Designing a nanobody against a molybdopterin synthase sulfur carrier subunit

The surface this nanobody covers is a patch of beta strands, bordered by loops and a short helix, with exposed hydrophobic side chains among polar and charged ones. It belongs to the molybdopterin synthase sulfur carrier subunit of a Chloroflexota bacterium. All structures and binding effects here are computed, and only experiments could confirm them.

The target sequence: MRIKVRGFLTVREVLGGPKELTLEMNEATIAGLLRELSIQFGESFEKMFFDPESGVVNGQVAILVNGRHHSHLPDGLNTVLKDGDDVALFPPIAGG

The starting nanobody: EVQLVESGGGLVQAGGSLRLSCVASGITVRLSLLAWYRQPPGNERDWVATIALEDRWYADSVKGRFTVSRDNAKNTLYLQMNSLEPEDTATYYCWDYLNDIWGQGTLVTVSS

A model of the two together, with the target as the first chain:
């Protein structure tokens, strides 16, 4: 399946600069998508989206699926993505 | 501190229009990730619309009838609601995704 990914603010730079990316994945949850992006874009992405000590998703990022915040989806980060989904990624609140 | 204050709710006849306002302080609306939600009487909050930079998303139930926008000079988020239906009756909230802050809400009642 093909997922559209857009990084906003500093995330856009971490994703290499393009306005949007298309990822080809078999089956993925939101969490699985974030792990794939960490593999492709390395430590800069991982440090932004994951807590370095616990390894869980940083509670201060925003992940929108078709405009809906992941915490307001019934399955949260375990939400299964579908073909053509629009995933928008926002950096943590504390922009220092 | 971040604060969001909604206004503009009221009683309106079906087919009518209203514009809701959400005045923000402690954030800059132009750069923020903001949304409108609504809570119909006796139900859970439902997502209505999201705005981020030049992008806007809408729930299927409001597409073509509602428009989210902002006025950067007034640091205010708007929800223009047209062709209102009784099913649109709800308390409307604005929400700042990044700070997880809600406003107090503004009641919209749509009568036949």
């Amino acid at each position: 399946m093909r997922i559209k990914v857009r990084g906003f603010l500093t995330v856009r730079e971490v994703l290499g600069g393009p306005k949007e990316l298309t990822l080809e994945m078999n089956e993925a949850t939101i969490a699985g998508l974030l792990r794939e992006l960490s593999i492709q874009f390395g430590e800069s992405f991982e440090k932004m989206f994951f807590d370095p000590e616990s390894g869980v998703v940083n509670g201060q990022v925003a992940i929108l699926v078709n405009g809906r915040h992941h915490s307001h989806l019934p399955d949260g980060l375990n939400t299964v993505l579908k073909d053509g989904d629009d995933v928008a990624l926002f950096p943590p609140i504390a922009g220092g | 501190e971040v604060q969001l204050v909604e206004s503009g709710g009221g009683l309106v006849q079906a087919g009518g229009s209203l514009r809701l306002s959400c005045v923000a302080s402690g954030i800059t609306v132009r750069l923020s990730l903001l949304a409108w939600y609504r809570q119909p009487p006796g139900n859970e909050r439902d997502w209505v619309a999201t705005i981020a930079l030049e992008d806007r998303w809408y729930a299927d139930s409001v597409k073509g009838r509602f428009t989210v926008s902002r006025d950067n000079a007034k640091n205010t988020l708007y929800l223009q609601m047209n062709s209102l239906e009784p099913e649109d009756t709800a308390t409307y909230y604005c929400w700042d995704y990044l700070n997880d802050i809600w406003g107090q809400g503004t009641l919209v009642t749509v009568s036949s």

Numbering runs sequentially along each chain and follows no antibody scheme. Each round makes one edit to the parent sequence, the best nanobody so far.

The first round is W57R, in CDR2. The tryptophan lies against the target's L64, N66, G67 and A88 and hydrogen bonds to its D86. What W57R does to predicted binding is weaken it. The variant finds no reliable pose. Arginine could in principle pair with D86, but it probably cannot replace the broad ring that covers this patch.

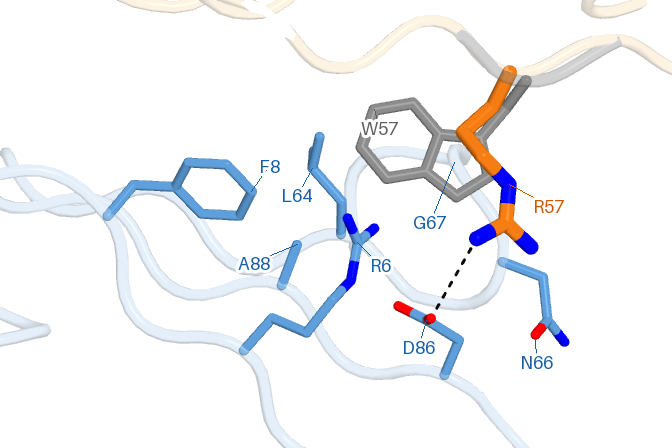
W57R near target L64, N66, G67, D86 and A88, with the old side chain gray, the new one orange and target residues blue. These views use one predicted model apiece and draw its polar contacts as dashes; the discussion ignores those that don't recur across predictions.

L98M changes a CDR3 leucine that rests on the target's I93. The binder's predicted affinity holds steady. Methionine only grazes I93, while the binder's W47 gains a hydrogen bond to the backbone of target G67. The I93 contact may count for little, and the parent sequence stays.

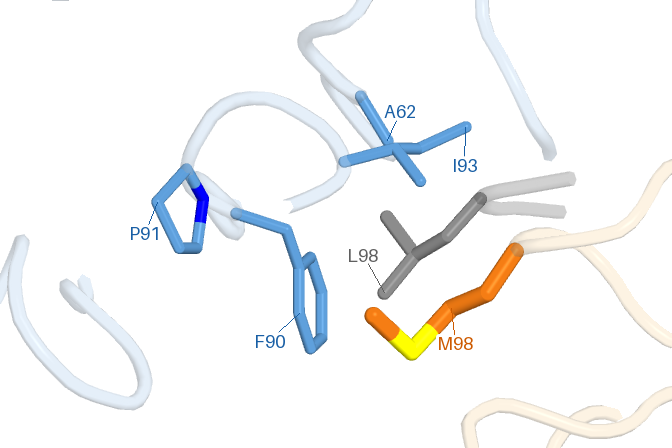
L98M beside target F90, P91 and I93.

A52P replaces a CDR2 alanine that sits against the target's F90. With A52P in place, modelled binding is weaker than for the parent sequence. No dependable pose emerges. Proline restricts the backbone and removes its amide hydrogen, which may distort a loop that has to fit closely here.

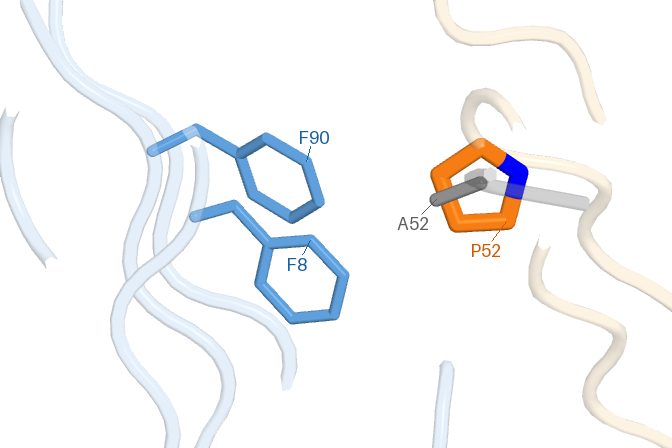
A52P with target F8 and F90.

D55E lengthens a CDR2 aspartate that forms a salt bridge with the target's R6 and touches its F8. This edit strengthens predicted binding. Glutamate keeps the same partners, so the contacts alone don't explain the gain, though its extra methylene may let the charges meet with less strain. D55E joins the parent sequence.

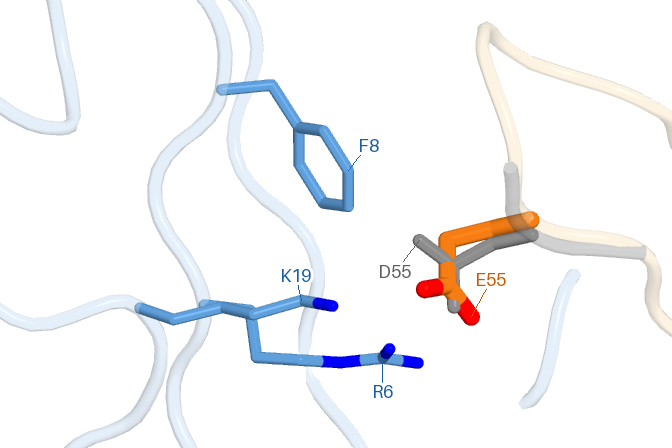
D55E with target R6, F8 and K19.

L98Q puts a polar amide in place of the leucine on target I93. Computed affinity stays about level. Glutamine still leans on I93, suggesting that this spot has no particular need for a hydrophobic side chain. Leucine stays.

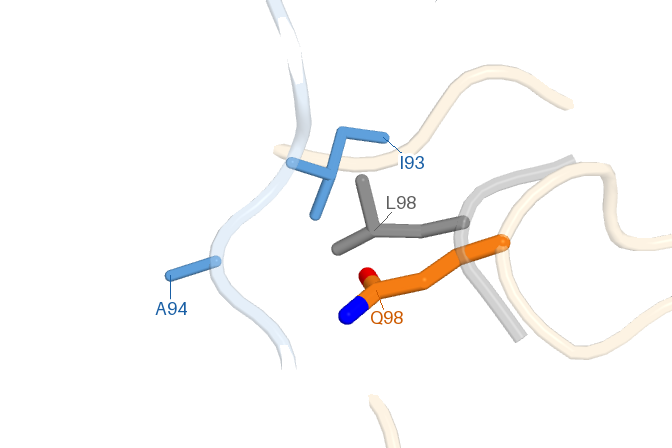
L98Q next to target I93 and A94.

L33I moves the branch point of a CDR1 leucine that touches the target's L64 and F90. With L33I in place, predicted binding is about the same as for the parent sequence. Isoleucine keeps F90 but loses L64, so a similar hydrophobic group seems to suffice. The edit is not kept.

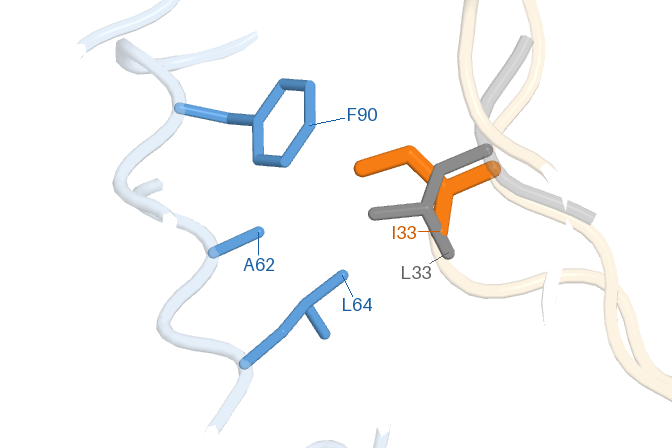
L33I among target A62, L64 and F90.

L98V shortens the leucine that meets target I93. It leaves expected binding much as it is. Valine still reaches I93, which fits a position with loose demands on shape, and the parent sequence is unchanged.

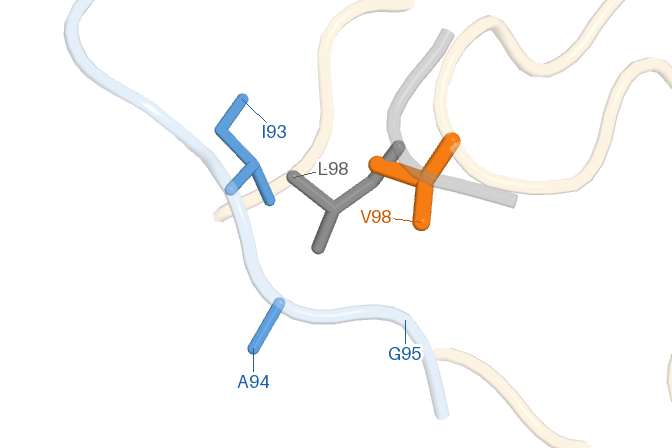
L98V alongside target I93, A94 and G95.

L98G removes that side chain from target I93 altogether. Predicted affinity holds steady. Glycine makes no lasting contact with the target, so the leucine appears to contribute little. With nothing gained, it stays all the same.

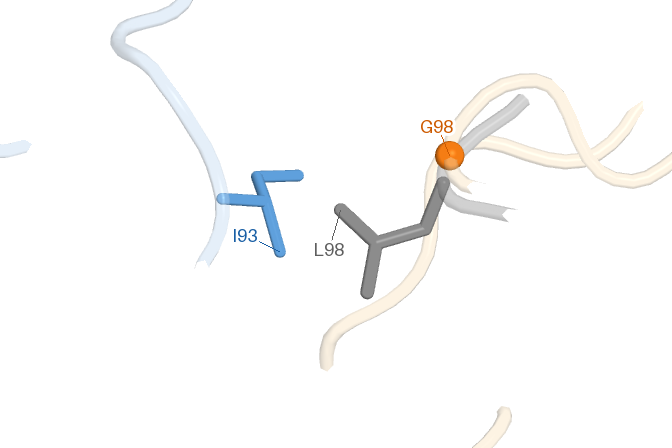
L98G and target I93.

T50S trims a methyl group from a CDR2 threonine that hydrogen bonds to the backbone of target G67. With T50S in place, modelled binding is weaker than for the parent sequence. Serine keeps the hydrogen bond, but the binder's L53 loses touch with target L9. The methyl may fill a small space or help hold the loop in position.

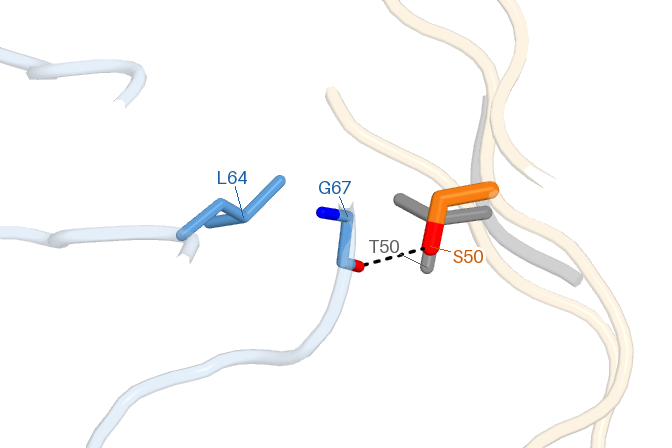
T50S near target L64 and G67.

T50I swaps the threonine's hydroxyl, its link to target G67, for an ethyl group. What this does to predicted binding is weaken it sharply. The variant has no trustworthy pose. Isoleucine cannot make the hydrogen bond, and its added bulk probably crowds the target's backbone.

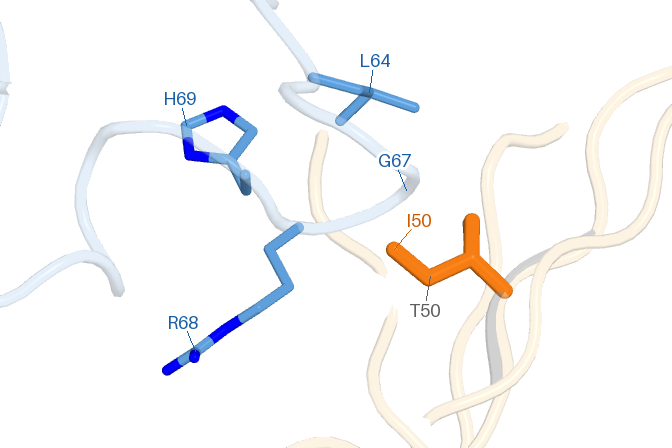
T50I laid onto the parent sequence's pose, with target L64, G67, R68 and H69.

L98R replaces the leucine on target I93 with a long, positively charged side chain. The binder's predicted affinity rises. Arginine still lies against I93 and adds hydrogen bonds to the backbone of target Q60 and P91. Its reach and its hydrogen bond donors likely offer something that methionine, glutamine, valine and glycine could not. L98R is carried forward alongside D55E.

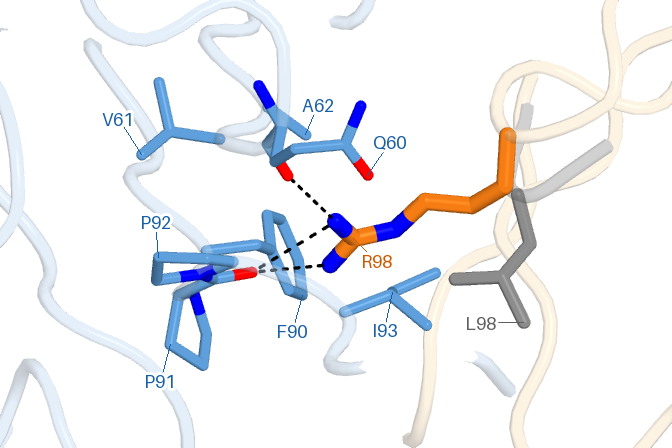
L98R with target Q60, P91 and I93.

T50D brings a negative charge to the threonine that bonds to the backbone of target G67. With T50D in place, computed binding is far weaker than for the parent sequence. Aspartate loses that bond and only brushes target L64, G67 and R68. Elsewhere, the binder's L53 leaves target F90, and its R98 loses the bond to the backbone of target Q60. A carboxylate is costly to bury and cannot donate a hydrogen bond as a hydroxyl does, which may unsettle the wider interface.

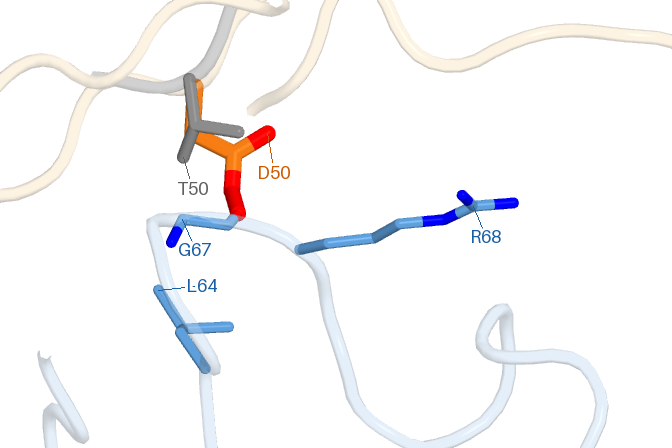
T50D facing target L64, G67 and R68.

T50S comes up again, now in the parent sequence carrying R98, where the threonine still bonds to target G67. Once more it weakens predicted binding. The hydrogen bond survives, but the binder's L33 and L53 both lose contact with target F90. Seeing a loss in both backgrounds supports the idea that threonine's shape matters as well as its hydroxyl.

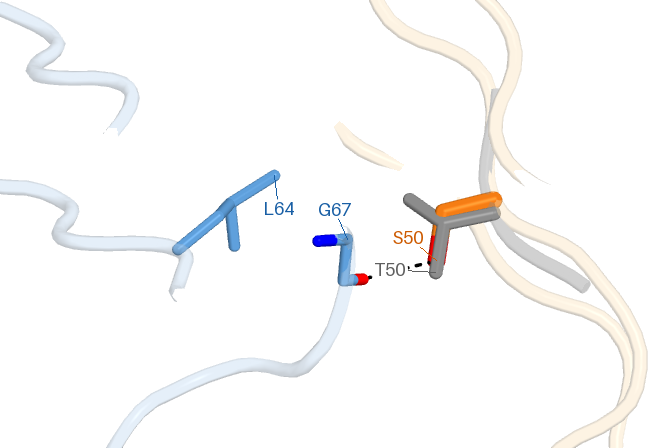
T50S in the R98 background, with target L64 and G67.

T50H sets an imidazole ring where the threonine meets the backbone of target G67. Predicted affinity falls steeply. No convincing pose is found. Histidine can donate a hydrogen bond, but it is probably too large for the space, so threonine remains.

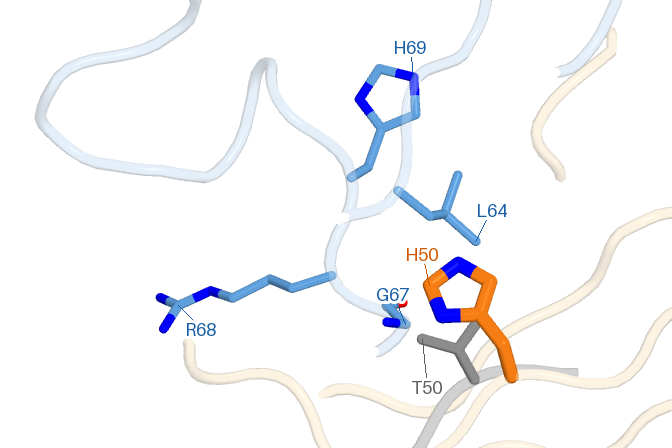
T50H with target L64, G67, R68 and H69.

Y97S shrinks a CDR3 tyrosine that, in the current parent sequence, lies against the target's A62 and H69 and hydrogen bonds to the backbone of A62. With Y97S in place, predicted binding is far stronger. Serine makes only glancing contact with H69, and the binder's R98 loses its bonds to the backbone of target Q60 and P91. These losses don't explain the gain. One possibility is that the ring was a strained fit, and removing it lets CDR3 settle differently: R98 now hydrogen bonds to Q60 in another way and to the backbone of target I93. Y97S enters the parent sequence.

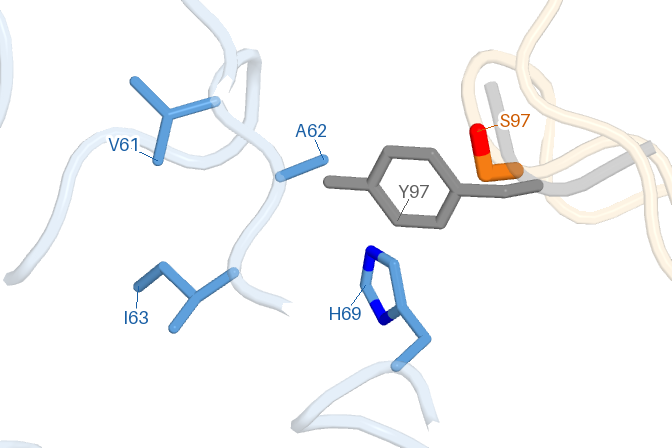
Y97S near target A62 and H69.

L53R puts a charge on a CDR2 leucine that touches the target's F8, L9 and F90. What L53R does to modelled binding is weaken it. Arginine keeps L9 but loses both phenylalanines. This hydrophobic cluster likely suits a compact nonpolar side chain better than one whose tip needs water, and leucine stays.

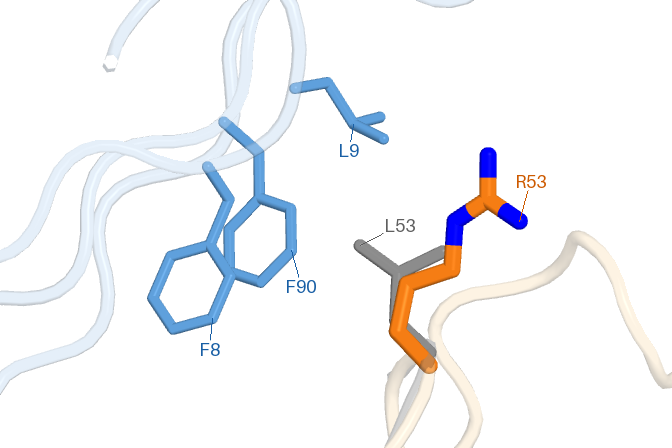
L53R with target F8, L9 and F90.

The best design overall carries D55E/Y97S/L98R. It is predicted to bind far better than the starting nanobody, and its modelled interface is a confident one.

The final sequence: EVQLVESGGGLVQAGGSLRLSCVASGITVRLSLLAWYRQPPGNERDWVATIALEERWYADSVKGRFTVSRDNAKNTLYLQMNSLEPEDTATYYCWDSRNDIWGQGTLVTVSS

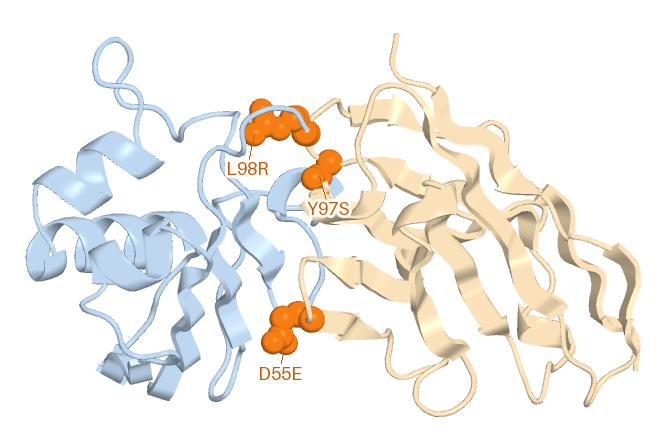
The whole final complex, with the target pale blue, the binder pale orange and the side chains that differ from the start as orange spheres.

The predictions favor a binder that covers the target's F8, L9, L64 and F90 with nonpolar side chains. On the binder, that means leucine or isoleucine at 33, alanine at 52, leucine at 53 and tryptophan at 57, which also hydrogen bonds to target D86. Threonine at 50 suits the backbone of target G67 better than any replacement tried. Toward the edges, the models prefer glutamate at 55 opposite target R6, arginine at 98 reaching target Q60 and I93, and a small serine at 97 over tyrosine. The binder's Y37, W95 and W102 meet target H72, and its W47 meets target G67 and R68, but these were never edited, so their importance is untested.

The changes to avoid, on these predictions, are arginine at 53 or 57, proline at 52, and a smaller, bulkier or charged residue at 50. CDR2 appears to need a close fit, while positions 97 and 98 in CDR3 leave more room for change.